# Mutating a nanobody against a glycerophosphodiester phosphodiesterase

The surface this nanobody covered on the glycerophosphodiester phosphodiesterase of Bacteroides thetaiotaomicron was built mostly from loops and helices, with aromatic rings set among polar and charged side chains. All structures and binding changes described here were computed rather than measured.

Target sequence: MDRLANLIVSRRGKQKKESHQTKVIAHRGFWNTPGSAQNSLAALVKADSIGCYGSEFDVWLTADDELMLNHDGWHDGYSLEKTSSDVLRTLKLSNGENMPTLEQFLDKAKKLKIHLILEMKPLSTPERETKAVEMILKLVEEKKLTHRVEYISFSRHVMCEFIRLAPPKTPILYLGQDISPKELKQLGATGADYNYWAYHKNPDWLKDLENSGMTSNVWTVNIPSEMQWCIDNGFDLITTDAPTAFLGL

Starting nanobody: EVQLVESGGGLVQPGGSLRLSCAASGFTVSDNQMAWYRQAPGKGRELVAGIADGDFTNYADSVKGRFTISRDNAKNTLYLQMNSLRPEDTAVYYCAAATTSTGSRTGLMHWGQGTLVTVSS

Computed backbone of the complex, before any changes:
């Protein structure tokens, strides 16, 4: 292998390759591979197996106050917020798994090393959002996973409740683009998880995050040239449906 | 096989409205970042509107306030509502998605064939 020779020849440029610190999060897990599905236990295991930094997943609070995983607020015509977990547990993911509870998901995660990127979905009322945040933090603590979970949400209220209730140093990032890095810092968030287009429309935001000591995450970046652009600009985290493409860079 | 099929283009007078549709197969519209692009004669393709998770939307400055991007999960279809149309909106409109197919190790940009919108008196 000519790694040492390439290192010597490319010393003037090696910093751009070897200084890249950008890490990959598997969006809804590593779902686009045989035997997997979005938000499935298999997607979590497979994201861990290929060496992702983290696996992202989406959490809802059901009608009977169960924490369950699904991206959309419905599945097979059932509303997650308005349906009992007894029914929702019988629904099949595309790989044949049943829709998982958060508890089942965390029990699987205990056997792995990957970081857990938990998206709490906006709920119908702030009171339900607070309840969900409290239940999530309690369950994560009971499973002894506090140090491996990072929280994200599109809901300002959910973000603020995680900020208020989570242990110190808990990573909490905001998914919406209506709150600037400076306001996020003032609110107590630890970073931003903005869409790719938001960073392009606000070219100072990445630098503002860096200057404030906050984490930058960008979603959803599925094209290798866009991944490289993010690496070149020094993003901390990329969230992608194509984690193997990132890992091959 | 990912396919995107646009429809709804046509001839319309300035100030008029059209709704474009993009029927998707081979992937789920709600699961992916999607966009409308347009290409006027002799010009390159330009982003018109995009939609992503959490109902995040992005619009070109030239269409903001006049165009609305949306999607219907039940029909697996992306829409572009175009109001207050101007002659400079005349273009072929393309639906696009940056998604992965089952078993793919890289993301791909997928394009429809386009639908012509002509704004003319």
């Amino acid at each position: 292998m000519d790694r040492l020779a390439n290192l010597i020849v490319s010393r003037r440029g090696k910093q751009k390759k070897e200084s890249h610190q950008t890490k990959v999060i598997a969006h809804r897990g590593f779902w686009n591979t045989p035997g997997s599905a979005q938000n499935s236990l298999a997607a979590l295991v497979k994201a861990d197996s290929i060496g992702c930094y983290g696996s992202e997943f989406d959490v809802w609070l059901t009608a009977d106050d169960e924490l369950m995983l699904n991206h959309d607020g419905w599945h097979d015509g059932y509303s997650l917020e308005k349906t009992s977990s007894d029914v929702l547990r019988t629904l099949k993911l595309s790989n044949g798994e049943n829709m998982p509870t958060l508890e089942q998901f965390l029990d699987k995660a205990k056997k792995l090393k990957i970081h857990l990127i938990l998206e709490m979905k906006p709920l119908s009322t702030p009171e339900r959002e607070t309840k969900a945040v409290e239940m999530i933090l309690k369950l994560v603590e009971e499973k002894k996973l506090t140090h491996r979970v990072e929280y994200i949400s599109f809901s300002r209220h959910v973000m603020c409740e995680f900020i208020r209730l989570a242990p110190p140093k808990t990573p909490i990032l905001y998914l919406g683009q209506d709150i600037s890095p400076k306001e996020l810092k003032q609110l107590g968030a630890t970073g931003a998880d903005y869409n790719y287009w938001a960073y392009h429309k606000n070219p100072d935001w990445l630098k503002d995050l860096e200057n404030s000591g906050m984490t930058s995450n960008v979603w959803t970046v599925n094209i290798p040239s866009e991944m490289q652009w993010c690496i070149d600009n020094g993003f901390d985290l990329i969230t992608t449906d194509a984690p193997t493409a990132f890992l091959g860079l | 096989e990912v396919q995107l099929v646009e429809s709804g283009g046509g001839l319309v007078q300035p100030g008029g409205s059209l709704r474009l549709s993009c029927a998707a197969s081979g992937f789920t519209v709600s699961d992916n970042q999607m966009a409308w692009y347009r290409q006027a004669p002799g010009k390159g393709r330009e982003l018109v509107a995009g939609i992503a998770d959490g109902d995040f939307t992005n619009y070109a400055d030239s269409v903001k306030g006049r165009f609305t991007i949306s999607r219907d999960n039940a029909k697996n279809t992306l829409y572009l509502q175009m109001n207050s149309l101007r002659p400079e909106d005349t273009a072929v409109y393309y639906c696009a998605a940056a998604t992965t197919s089952t078993g793919s190790r890289t993301g791909l940009m997928h394009w429809g064939q386009g639908t012509l919108v002509t704004v003319s008196s």

Numbering is sequential along each chain and follows no antibody scheme. Each mutant was made from the running best, initially the starting nanobody.

## T100→N

For the binder carrying T100→N, predicted association was strongly disfavored relative to the running best. In CDR3, T100 had hydrogen-bonded to target N32 and rested against A242. Asparagine offers a polar amide but lacks threonine's methyl group, which may have mattered for packing. The mutant could not be placed reliably.

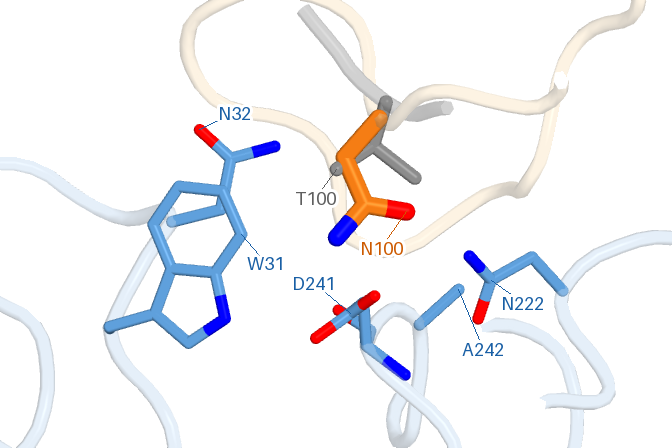
T100→N on the earlier pose, with the old side chain gray, the new one orange, and target W31, N32, N222, D241 and A242 blue. Here and below, any dashes link polar atoms that lie close in one sampled model; the discussion ignores those that don't recur across predictions.

## T100→Q

Given T100→Q, modelled binding dropped sharply. Glutamine carries the same amide on a longer arm, and it too left the binding geometry uncertain. Extra reach apparently did not replace what threonine supplied beside target N32 and A242.

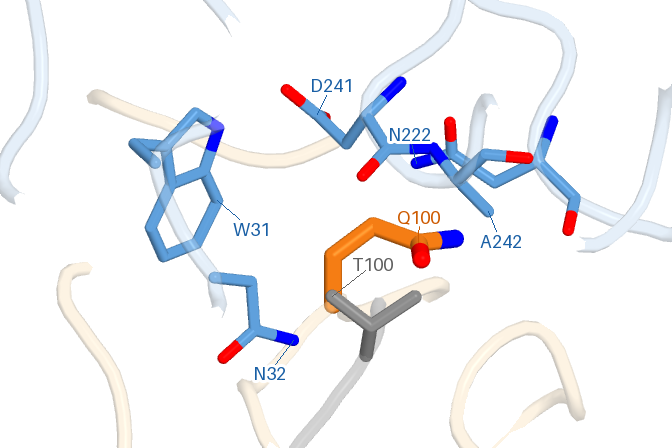
T100→Q on the earlier pose, near target W31, N32 and A242.

## D53→R

The predicted consequence of D53→R was greatly weakened binding. This CDR2 aspartate had formed a salt bridge with target R28, hydrogen-bonded to H27 and H71, and lain against F154 and W219. No dependable arrangement emerged for arginine, whose length and positive charge plausibly suited this enclosed spot poorly.

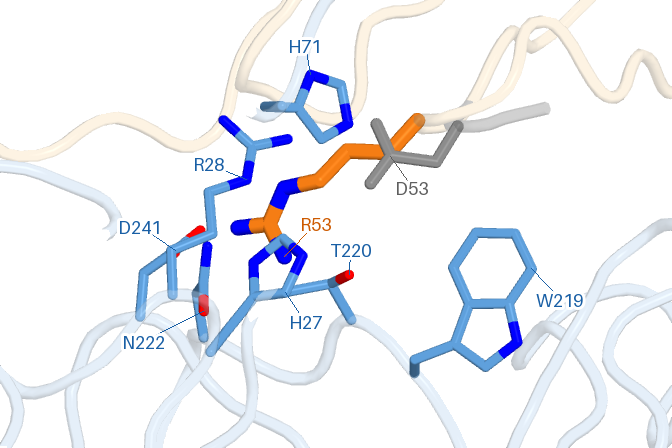
D53→R on the earlier pose, among target H27, R28, H71 and W219.

## T100→P

With T100→P, computed association was favored over the running best. Proline gave up the hydrogen bond to target N32 and instead nestled against W31, N32 and D241. Nearby, binder R105 lost its backbone hydrogen bond to target T244, and binder T106 left target A245. Together with the amide mutants, this suggested that compact, nonpolar packing mattered more here than hydrogen bonding. T100→P was carried forward.

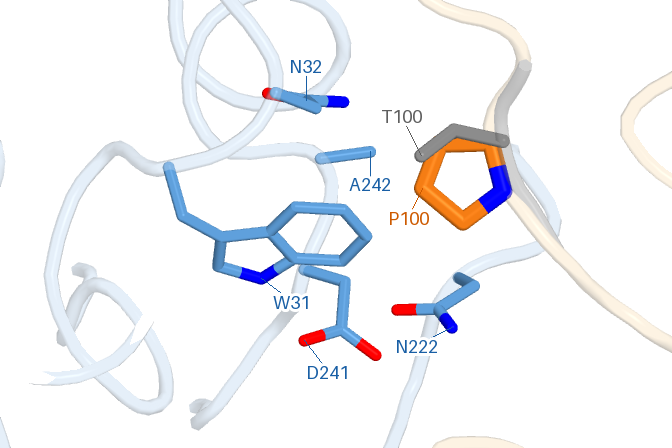
T100→P beside target W31, N32 and D241.

## G50→V

Predicted binding fell steeply with G50→V. In CDR2, G50 had only grazed target W197, and the valine mutant had no trustworthy placement. So slight a contact did not explain the loss, though glycine may have provided room or backbone freedom.

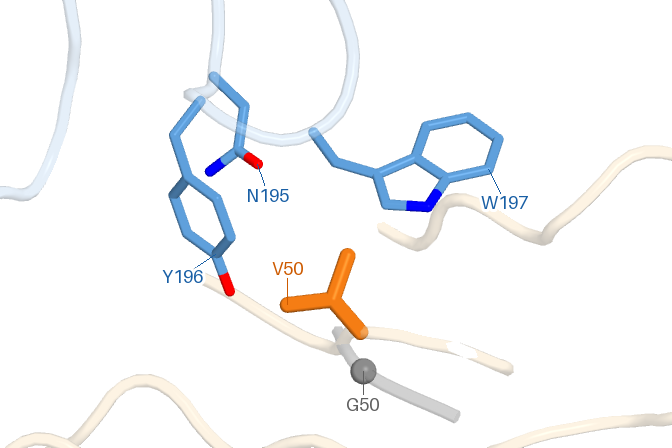
G50→V near target N195, Y196 and W197.

## T102→N

The computed consequence of T102→N was preserved binding. At this CDR3 position, both residues merely brushed target N32, suggesting little role in the interface. Binder P100 lost its packing against target W31 without evident cost. The running best kept T102.

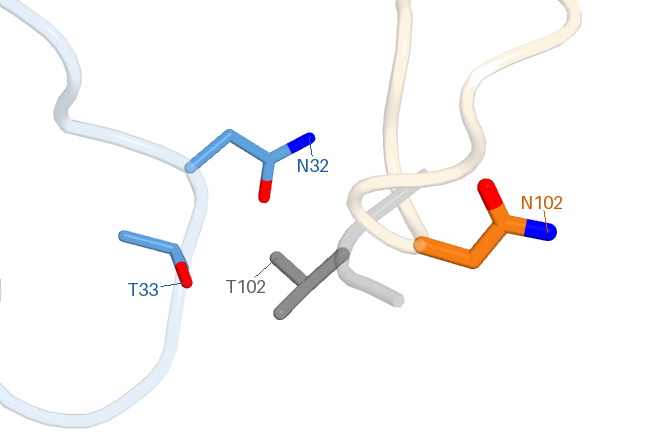
T102→N beside target N32 and T33.

## G107→F

For the G107→F mutant, predicted association was favored over the running best, in which this CDR3 glycine had no persistent target contact. Phenylalanine lay against target N222, D241 and A242, probably filling unused space.

The binder also shifted. Its A52 gained contact with target W197 as its F56 lost it, its D53 exchanged a hydrogen bond to target H71 for one to H27, and its D31 lost a salt bridge to target R28. G107→F joined T100→P in the running best.

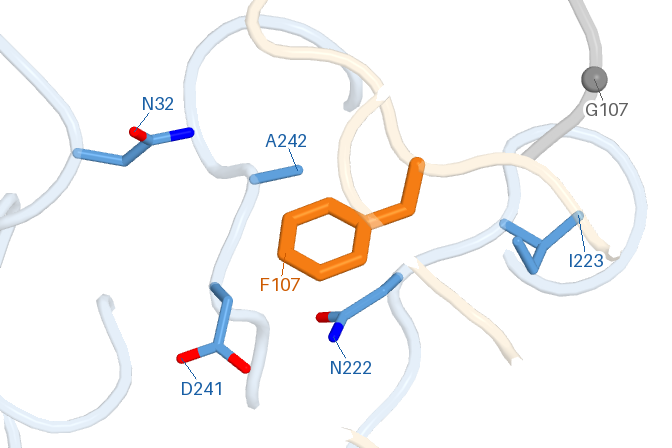
G107→F near target N222, D241 and A242, with the old binder laid onto the new pose.

## N58→G

Given N58→G, expected binding dropped markedly. In CDR2, N58 had hydrogen-bonded to target Q177 and leaned on W197. Glycine has no side chain to do either, and the mutant's position was unresolved, so this version of the binder may have depended on those contacts.

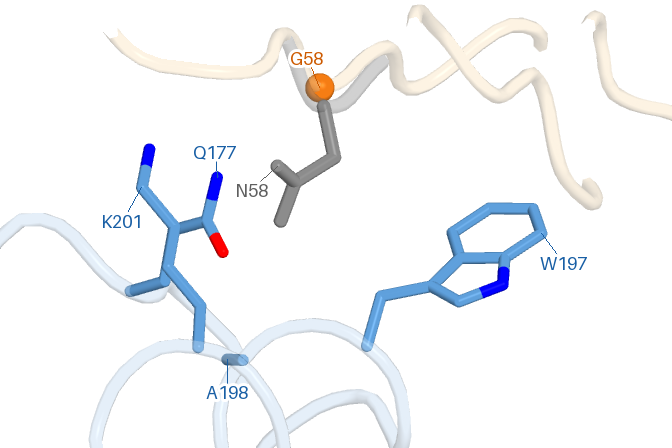
N58→G on the earlier pose, near target Q177, W197 and K201.

## G50→M, G54→Q and F107→K

Together, G50→M, G54→Q and F107→K greatly weakened predicted binding. The CDR2 glycines had skimmed target W197 and H71, respectively, while F107 had covered target N222, D241 and A242. Added bulk in CDR2 or loss of the ring could have been responsible, but the effects were inseparable and no reliable complex emerged.

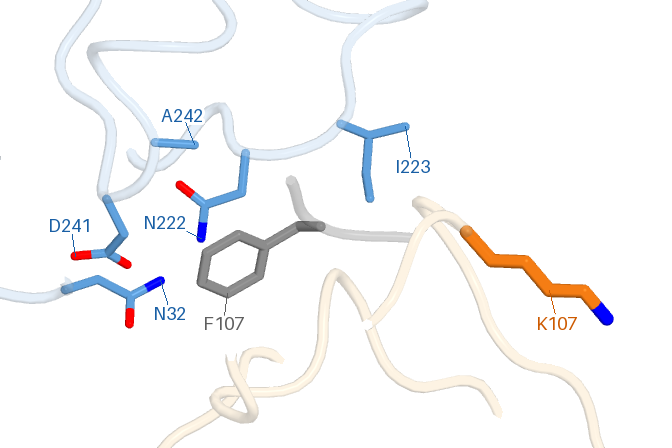
F107→K on the earlier pose, beside target N222, D241 and A242.

## Q33→N, N58→G and F107→G

With Q33→N, N58→G and F107→G, modelled association was heavily disfavored relative to the running best. In CDR1, Q33 had touched target T220 and hydrogen-bonded to its backbone, which the shorter asparagine might not reach. The glycines removed side chains that had engaged target Q177 and W197 and the patch around D241. The mutant could not be positioned with confidence, and no single mutation could be blamed.

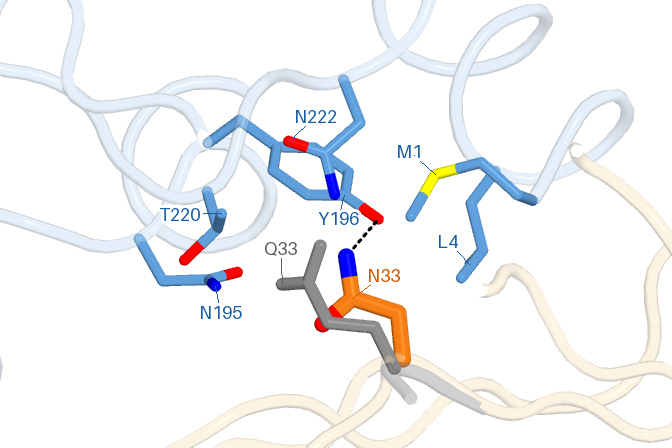
Q33→N near target N195, Y196, T220 and N222.

## N58→G, A98→E and R105→G

Given N58→G, A98→E and R105→G, predicted binding rose substantially. In CDR3, A98 had simply rested on target I223. Glutamate kept that contact and added a salt bridge to target R3 and a hydrogen bond to N222, despite approaching the negatively charged E226. Binder R105 had made only glancing contacts, whereas G105 hydrogen-bonded through its backbone to target T244 and the backbone of N32, perhaps helped by glycine's flexibility. Binder G58 lost the bond to target Q177 and scarcely reached W197.

The binder moved again, bringing its Q33 into packing and hydrogen bonding with target Y196, and its framework L47 against target R3. Binder A52 left target W197, and binder D53 lost its links to target H27 and R28.

N58→G alone had been very costly, so its companions presumably offset that cost or made the asparagine dispensable in the new orientation. Neither was tested separately. All three mutations were carried forward.

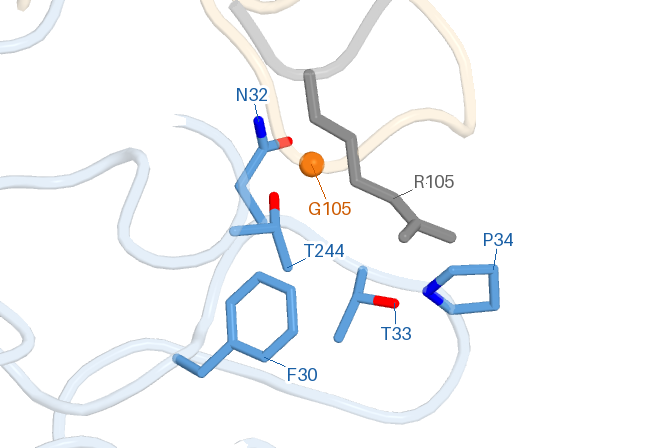
R105→G among target F30, N32, T33, P34 and T244.

## E98→D

The modelled consequence of E98→D was preserved binding. Aspartate retained the salt bridge to target R3 and the contact with I223, while losing both the hydrogen bond to N222 and the proximity to E226. Those losses may have cancelled, or charge may have mattered more than length. The running best kept E98.

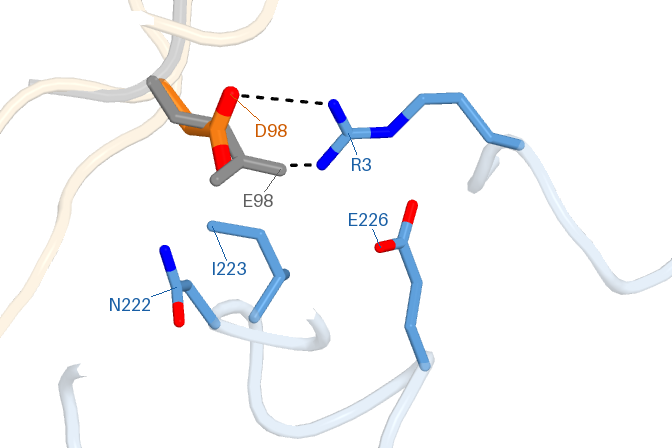
E98→D near target R3, N222, I223 and E226.

## G50→Y, D53→L and E98→Q

For the binder carrying G50→Y, D53→L and E98→Q, computed association was strongly disfavored relative to the running best. Y50 gained packing against target W197. L53 touched target T220 but lacked the aspartate's hydrogen bond to it and contact with W219. Q98 stayed on target I223 and hydrogen-bonded to E226, but, being neutral, lost the R3 salt bridge.

Elsewhere, binder Q33 and L47 parted from target Y196 and R3, respectively, and binder K64 approached the like-charged target K201. The lost polar interactions plausibly outweighed the new packing, although no mutation's share was isolated.

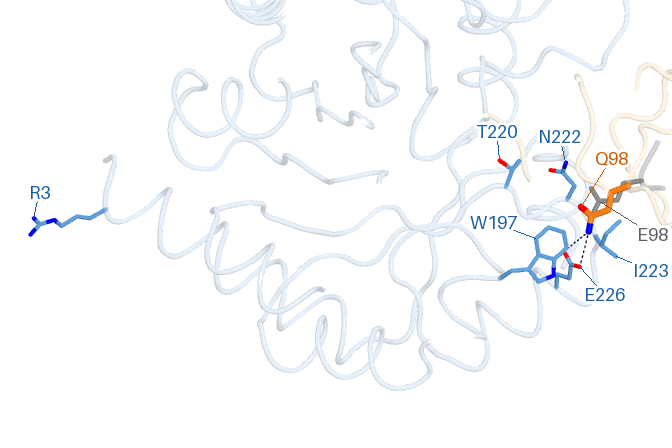
E98→Q near target R3, N222, I223 and E226.

## L108→R

Predicted binding stayed level with L108→R. Both side chains at this CDR3 position made only marginal contact with target I223, which probably explained why so large a chemical change was tolerated. L108 was retained.

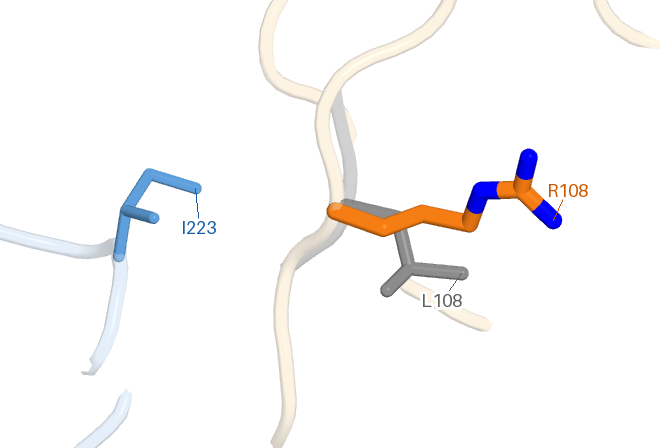
L108→R beside target I223.

## The final design and what the target wants

The best design overall carried N58→G, A98→E, T100→P, R105→G and G107→F. It was predicted to bind far better than the start, with a confidently modelled interface.

Final sequence: EVQLVESGGGLVQPGGSLRLSCAASGFTVSDNQMAWYRQAPGKGRELVAGIADGDFTGYADSVKGRFTISRDNAKNTLYLQMNSLRPEDTAVYYCAAETPSTGSGTFLMHWGQGTLVTVSS

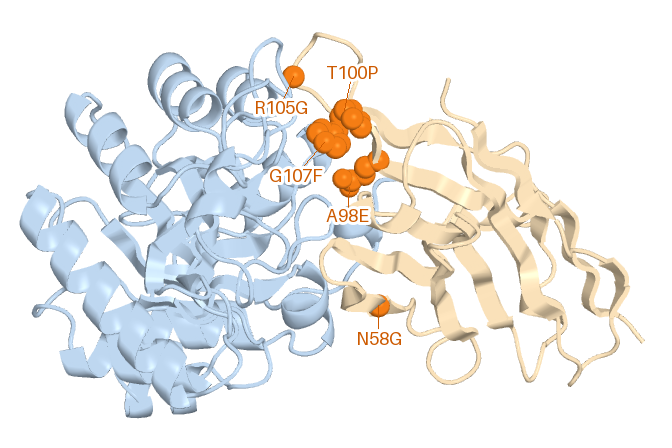
The whole final complex, with the target pale blue, the binder pale orange, and side chains that differ from the start as orange spheres.

In CDR3, the predictions favored an aromatic ring at binder position 107, against target W31, N222 and D241. They also favored proline at binder 100, although its direct packing did not persist in the final complex. An acid of either length at binder 98 paired with target R3, and glycine at binder 105 offered its backbone to target N32 and T244, but the support for both came from a combination.

Outside CDR3, binder Q33 supplied an amide to target Y196 and T220, binder D53 a short polar side chain beside target W219 and T220, and binder F56 a ring against target F154, Q177, N195 and W219.

The predictions disfavored amides at binder 100, arginine at 53, glycine at 58 on its own, and every mutant that enlarged G50, though only valine was tested alone. The substitutions at peripheral positions 102 and 108 made little difference.